# Mutating a minibinder against a bacterial SWIM-type domain-containing protein

Target sequence: MPLENDATIAAELKSLGYRNIAAFDEEATGGEAWAYYENSQIENAVVYRNKISGRVGNFFEKYDVRLTLHGQEISSTCTCGSGQHICRHAITLLYGWVNDAADFVNLEDVLIDIAKLDKAHLLNIVANIIQQQPHMADIFLARKKLDWDEIDPEPFP

Starting minibinder, 69 residues: NSLNKITDADYAELERLLKEAFKTKSELEIKQVAMNYLMKIRKKGTRKAFVRIFKYGERLINDYLARKQ

This is the structural model for those sequences.
Amino acid sequence: MPLENDATIAAELKSLGYRNIAAFDEEATGGEAWAYYENSQIENAVVYRNKISGRVGNFFEKYDVRLTLHGQEISSTCTCGSGQHICRHAITLLYGWVNDAADFVNLEDVLIDIAKLDKAHLLNIVANIIQQQPHMADIFLARKKLDWDEIDPEPFP
Amino acid sequence: NSLNKITDADYAELERLLKEAFKTKSELEIKQVAMNYLMKIRKKGTRKAFVRIFKYGERLINDYLARKQ
Repeated sequence: MPLENDATIAAELKSLGYRNIAAFDEEATGGEAWAYYENSQIENAVVYRNKISGRVGNFFEKYDVRLTLHGQEISSTCTCGSGQHICRHAITLLYGWVNDAADFVNLEDVLIDIAKLDKAHLLNIVANIIQQQPHMADIFLARKKLDWDEIDPEPFP
Repeated sequence: NSLNKITDADYAELERLLKEAFKTKSELEIKQVAMNYLMKIRKKGTRKAFVRIFKYGERLINDYLARKQ
């Protein structure tokens, strides 16, 4: 489905263009993120509503990046630990979005496919995720953090 | 356009460079050999084609490092 016709993707993501990101890159890093983008890859690129995520890096380093657009504001997290509000890896993910949006998997499509599985298969998937990333069990184990009725099925309200 | 795209020859050259580097170079130097070549060819094709050959190089290096252990 062409990006402009996918109603599940937030308008503020669809409206971003190269010039928007390049201007932001120049202000934030003096254009450093473009050079990084050209010499790196983005793995596991995902778009979900107003959010994009992926693993950004090269042979020497890889960082998990998550970005959320709230109107004109961008918030991000990156495992690089740079302390910058938006680091060059986050800007690299934005370049990936505006240049190569078709490479991003729409999480809505994945969820539609997963919804076809029965409960036993879904539980096996959750078990495998927790085995690979044990910290994810915190969602289920901490009583004050685990409230099934309060868990927002949309991860970013 | 054969002049402006990433081809089987580029995959073969990356593999050749890496196999030569595996004989004598450290892990860091091997990664640098791969990066230098990939940077040289990064604009020959689409970014998608570049990422595919990048992943190929990564697989070759990872396979080598696994066998070394």

The site on this SWIM-type protein comprised Y37 through E43, G57 through F60, K62, D100 and D103, spread over helices, strands and loops. All structures and outcomes here were computed, and none was checked by experiment.

Each variant was built on and compared with the best design so far, called the working design. At first that was the starting binder, which had no reliable placement on the target. Mutations always refer to the binder.

## K31->I + R42->K

This variant scored below the starting design. It removed one positive charge from helix 2 and shortened another, but with neither binder placed reliably, contacts could not explain the drop.

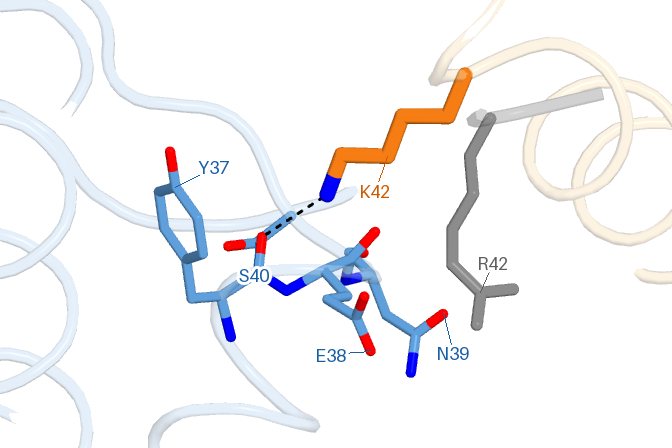
R42->K near target Y37, E38, N39 and S40, with the old side chain gray, the new one orange and target residues blue. The close-ups each come from a single predicted structure, whose polar contacts are dashed; the text goes by what most predictions agree on, which may be fewer bonds.

## K48->I + F54->M

Predicted binding was essentially unchanged. Helix 3 traded a lysine for a branched hydrocarbon and an aromatic ring for flexible methionine, and the binding mode stayed uncertain.

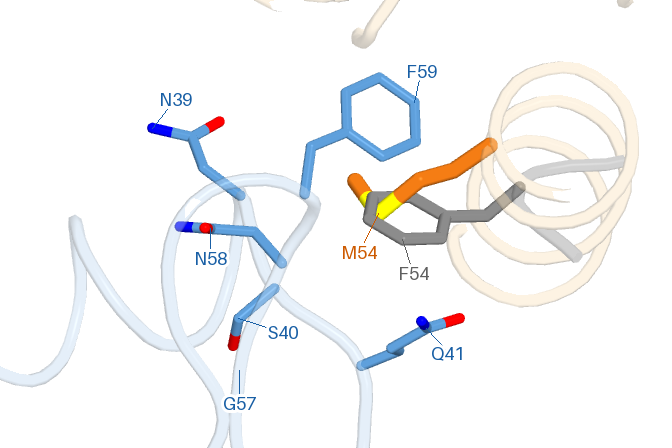
F54->M with target Q41, N58 and F59.

## A34->R + F50->L

These mutations were predicted to weaken binding. Helix 2 gained a long, charged side chain and helix 3 lost a ring, again with no dependable complex to interpret.

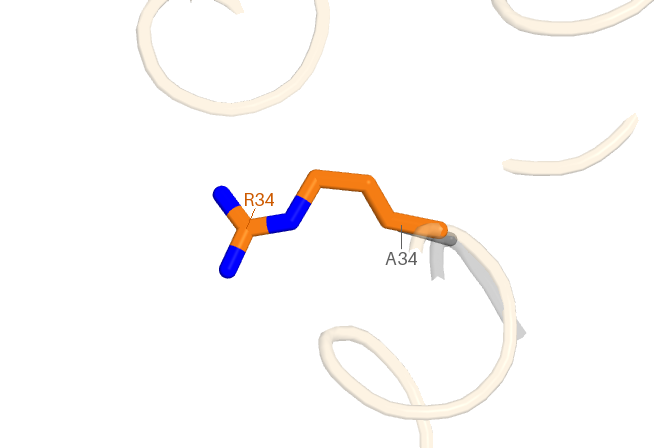
A34->R, with the old binder overlaid on the new pose and no target residue close enough to draw.

## N36->D + F54->M

This pair scored above the starting design and became the working design. A credible complex emerged, with binder M54 against target Q41, N58 and F59, while D36 on helix 2 made no consistent contact. Methionine's flexibility may suit that mixed polar and aromatic surface. However, F54->M had brought no gain alongside K48->I, so either that mutation masked a benefit or D36 helped indirectly.

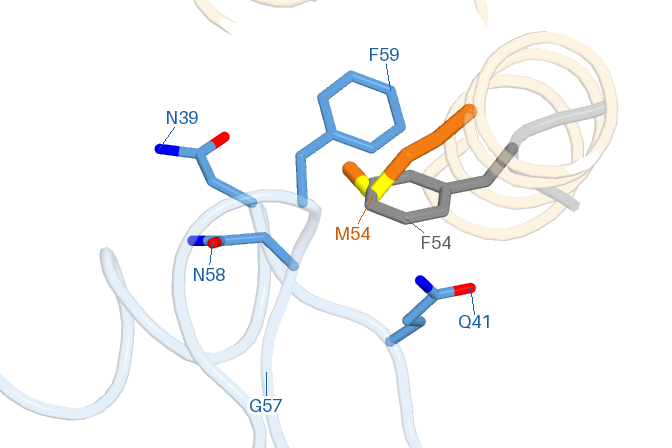
F54->M among target N39, Q41, G57, N58 and F59.

## K31->I + L38->Y

The variant scored far below the working design and lost its defined placement. On helix 2, K31 had lain against target F59 and F60 and hydrogen-bonded to the F59 backbone, while L38 also touched F59. Isoleucine cannot form that side-chain bond, and tyrosine may have crowded the ring.

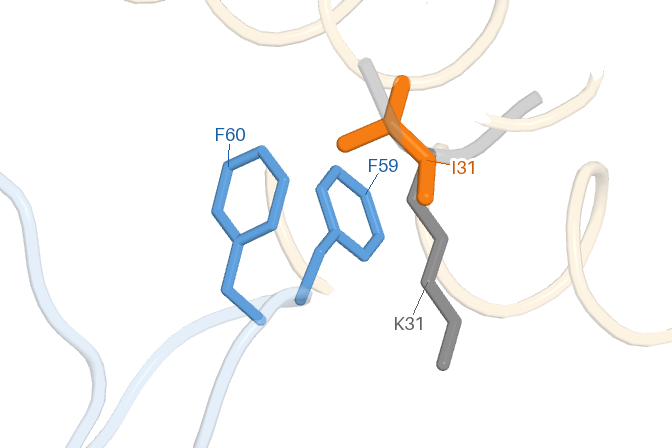
K31->I beside target F59 and F60.

## L38->Y + F50->L

Binding was predicted to weaken sharply, with no reliable complex remaining. Binder L38 had met target F59, and binder F50 had rested on target N39. A second large drop involving tyrosine at 38 suggested limited room there, though the smaller leucine at 50 could also have contributed.

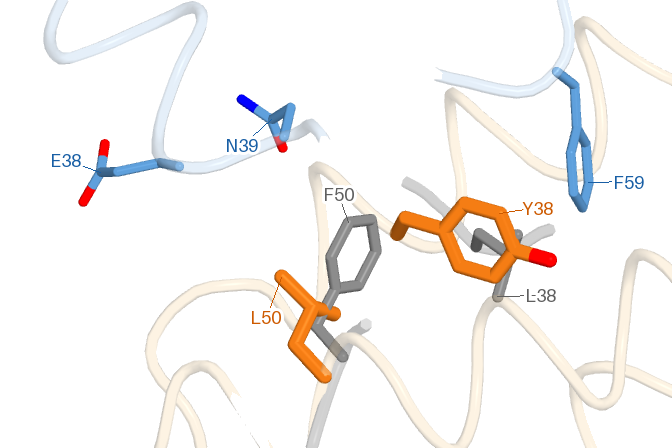
F50->L + L38->Y with target E38, N39 and F59.

## R47->L + G57->W

These helix 3 mutations scored far lower and left the docking uncertain. R47 had hydrogen-bonded to the backbone of target Y37 and S40, packed against Y37 and E38, and formed a salt bridge with D100. Leucine offers none of that polar chemistry. Binder G57 had only grazed target F59, but tryptophan may have needed more space than was available.

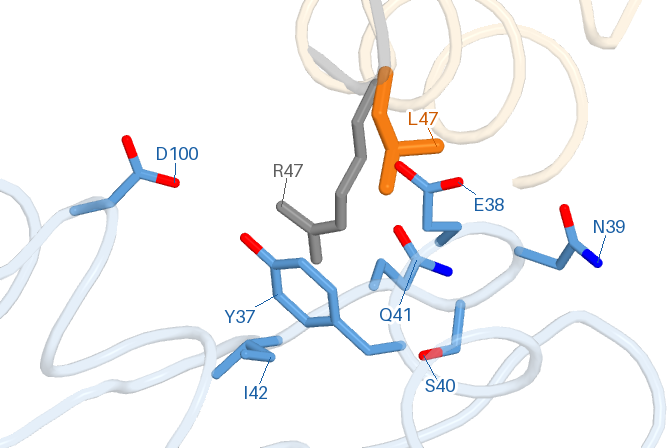
R47->L overlaid on the earlier design's pose, near target Y37, E38, S40 and D100.

## A34->M + M35->D

A large loss of binding was predicted, and the binder no longer settled into place. On helix 2, A34 had touched target F59, and M35 both F59 and F60. Burying aspartate against aromatic rings is generally costly, and the longer side chain at 34 may have added crowding.

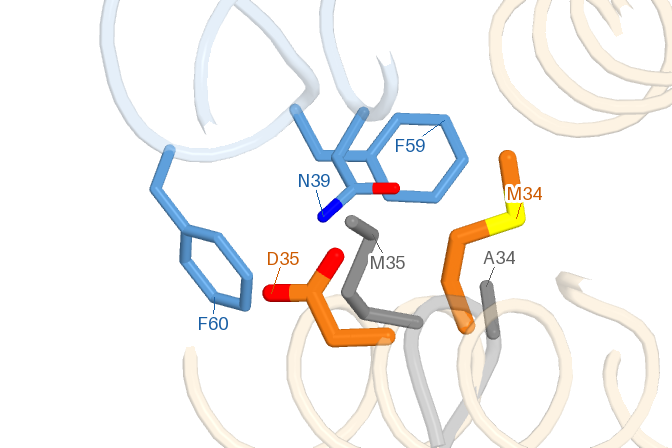
M35->D + A34->M overlaid on the earlier design's pose, with target N39, F59 and F60.

## Q32->D + F50->L

This combination scored below the working design and gave no trustworthy complex. Binder Q32 had leaned on target F60, and F50 on target N39. Both replacements were smaller and may have covered those residues less well, with aspartate also bringing charge toward a hydrophobic ring.

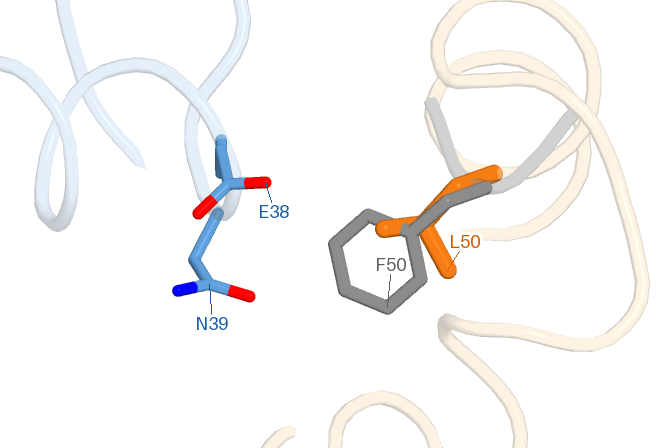
F50->L near target E38 and N39.

## L3->S + K43->P

The pair was predicted to strengthen binding and was carried forward. Neither position 3, in the N-terminal loop, nor position 43, in helix 2, touched the target consistently before or after. Proline might have altered the end of that helix, but the contacts did not explain the gain.

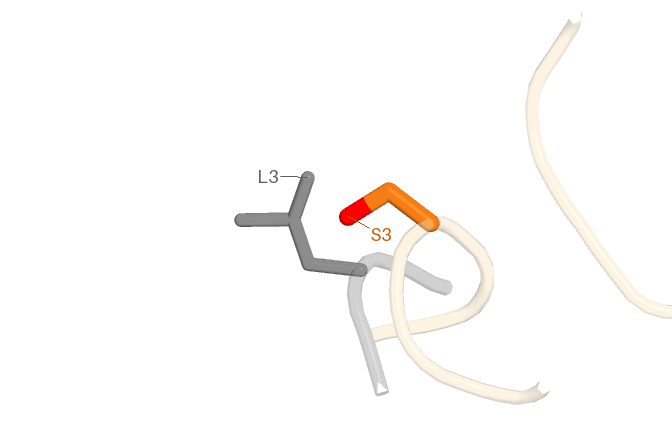
L3->S, with no target residue near enough to draw.

## F50->Y + E58->M

This variant scored far below the new working design. Y50 kept the packing on target N39 and added a hydrogen bond to it. Binder E58 had hydrogen-bonded to target Q41, touched F59 and paired with K62, despite sitting near the like-charged E43. M58 merely packed against target Q41, N58 and F59.

Elsewhere, binder M54 and I61 gained packing, M35 and R47 lost some, and R42 lost its hydrogen bond to target N39. The missing polar bonds plausibly outweighed the additions.

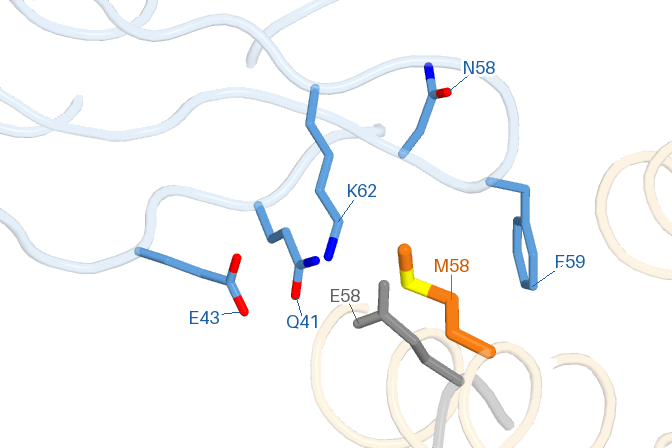
E58->M with target Q41, E43, N58, F59 and K62.

## L38->V + K44->R

These helix 2 mutations were predicted to strengthen binding greatly, giving the next working design. V38 touched target F59 as leucine had, while position 44 made no lasting contact with either side chain. Binder I61 now reached F59, although K31 lost its hydrogen bond to the F59 backbone, M35 left target N58, and R42 lost its bond to target N39.

Smaller valine may have let the helices seat better around F59, consistent with the drops seen with tyrosine, but its effect was not separated from that of R44.

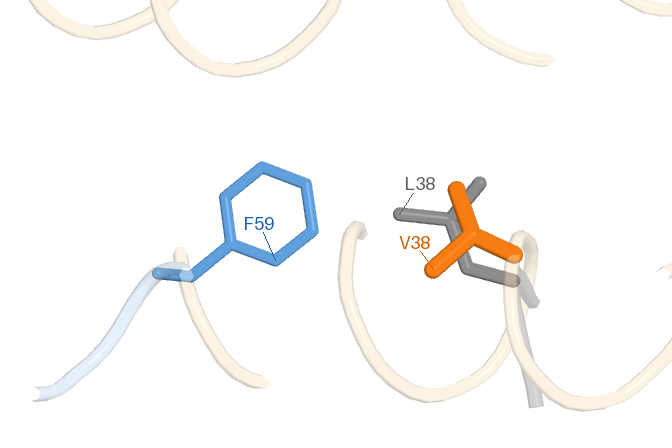
L38->V beside target F59.

## M35->R + E58->R

Predicted binding weakened drastically, and the placement became unreliable. Arginine at 35 put a charge where methionine had covered target F59 and F60. At binder position 58, the charge reversal could have favored target E43, but it removed the salt-bridge partner of K62 and probably repelled that lysine.

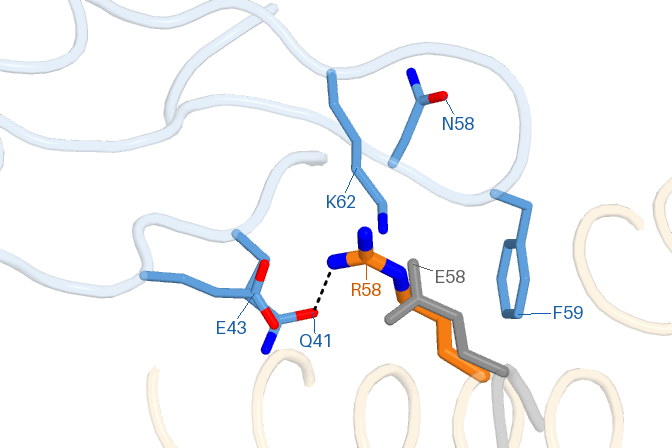
E58->R near target Q41, E43, F59 and K62.

## F50->L + E58->L

The two leucines scored far below the working design, with no dependable docking. The ring against target N39 was gone, as was the carboxylate that bonded to target Q41 and K62. Like methionine at 58, leucine could not replace those polar interactions.

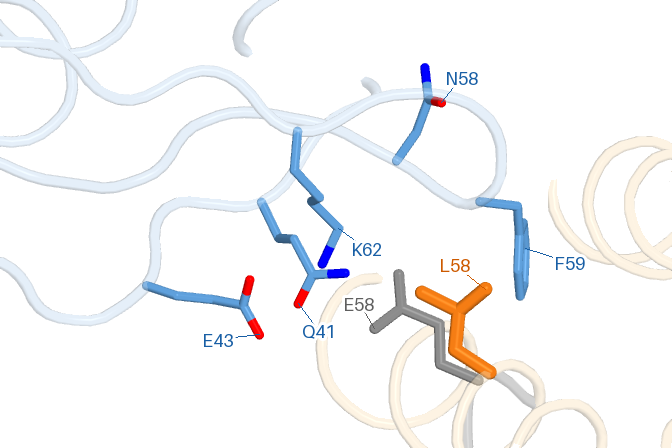
E58->L overlaid on the earlier design's pose, with target Q41, E43, F59 and K62.

## F50->R + M54->N

This pair was predicted to weaken binding substantially. R50 exchanged packing on target N39 for a hydrogen bond to the backbone of target E38. The shorter N54 retained target F59 but no longer reached Q41 or N58. The new bond apparently did not make up for the lost packing.

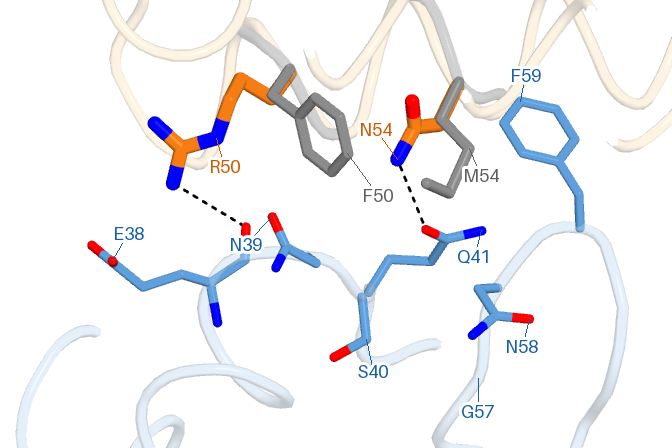
M54->N + F50->R with target E38, N39, Q41, N58 and F59.

## M35->Q + V51->I

The variant scored far lower. Binder Q35 still touched target F59 and F60, and I51 on helix 3 touched target Q41 as valine had, so the contact partners alone gave no explanation. A polar amide may suit the rings less well than methionine, or isoleucine may have been too bulky.

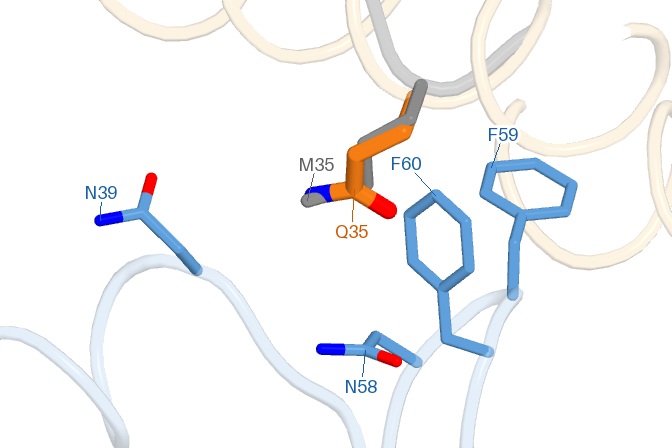
M35->Q with target N39, N58, F59 and F60.

## R42->A + R47->W

Replacing both arginines was predicted to weaken binding severely, and no reliable complex remained. Binder R42 had engaged target E38 through a salt bridge and a backbone hydrogen bond, while R47 held target Y37, S40 and D100. Neither replacement could complement these acidic side chains, a likely reason for the loss.

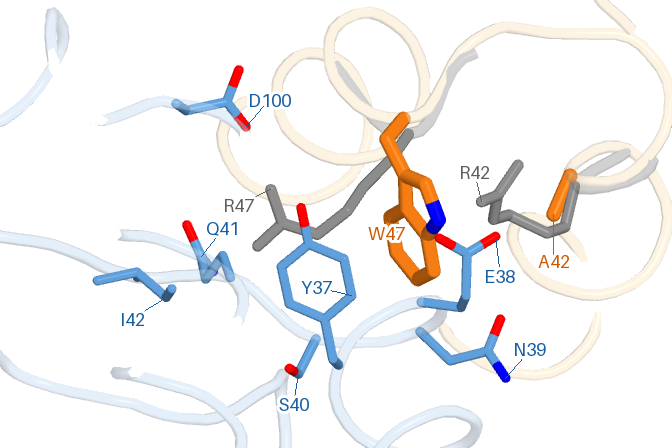
R47->W + R42->A overlaid on the earlier design's pose, near target Y37, E38, S40 and D100.

## L28->K + R47->Y

These mutations scored below the working design. On helix 2, L28 had packed against target F60, which K28 only brushed. Y47 lay against target Y37 and E38 and kept the hydrogen bond to the S40 backbone, but lost the Y37 backbone bond and the D100 salt bridge. That partial mimicry might explain a milder drop than with leucine or tryptophan, though the accompanying mutations differed.

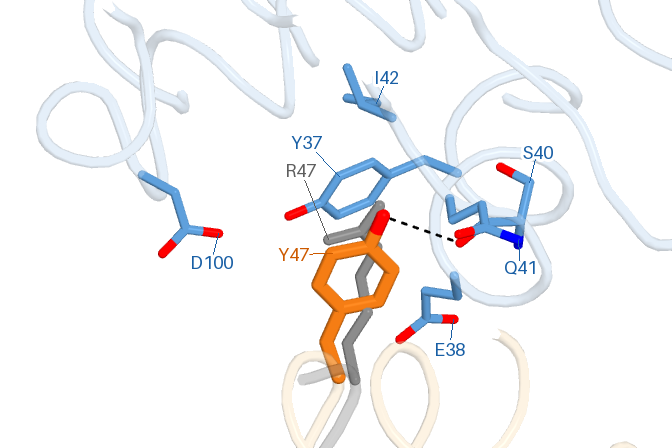
R47->Y with target Y37, E38, S40 and D100.

## M39->T + F50->W

This variant scored far below the working design. Binder M39 on helix 2 had packed against target N39, which the shorter threonine scarcely reached. W50 kept contact with target N39 and extended to S40. Lost packing at 39 or excess bulk at 50 could each have been responsible.

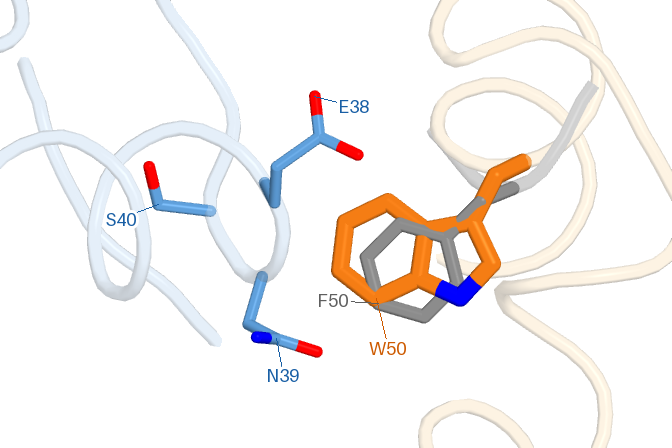
F50->W beside target E38, N39 and S40.

## What the predictions favor

The best design carried L3->S + N36->D + L38->V + K43->P + K44->R + F54->M. It scored far above the start and had a confidently modelled interface.

Final sequence: NSSNKITDADYAELERLLKEAFKTKSELEIKQVAMDYVMKIRPRGTRKAFVRIMKYGERLINDYLARKQ

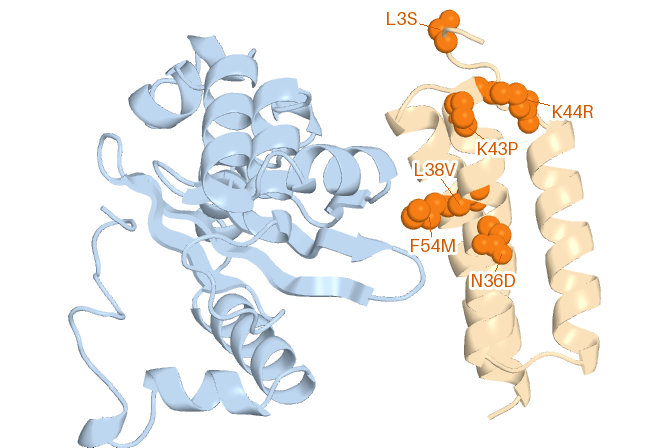
The final complex, with the target pale blue, the binder pale orange and side chains that differ from the start as orange spheres.

Because mutations came in pairs, preferences at single positions remain inferences. The predictions favored largely nonpolar cover for target F59 and F60, supplied by binder L28, A34, M35, V38, M54 and I61, with K31 and Q32 also packing there. Small side chains at 34 and 38 and methionine at 35 and 54 suited this patch. Binder M39 and F50 covered target N39, while V51, M54 and K55 met target Q41.

Around that core, the models favored matched charges: binder R42 for target E38, R47 for D100 and the Y37 and S40 backbone, K48 for D100 and D103, and E58 for K62 and Q41.

The changes to avoid, by these predictions, were added bulk at binder 34, 38 or 57, polar replacements at 35, and loss of the charges at 42, 47 or 58. Phenylalanine was also worth keeping at 50, since every variant replacing it scored lower, even those that gained a hydrogen bond.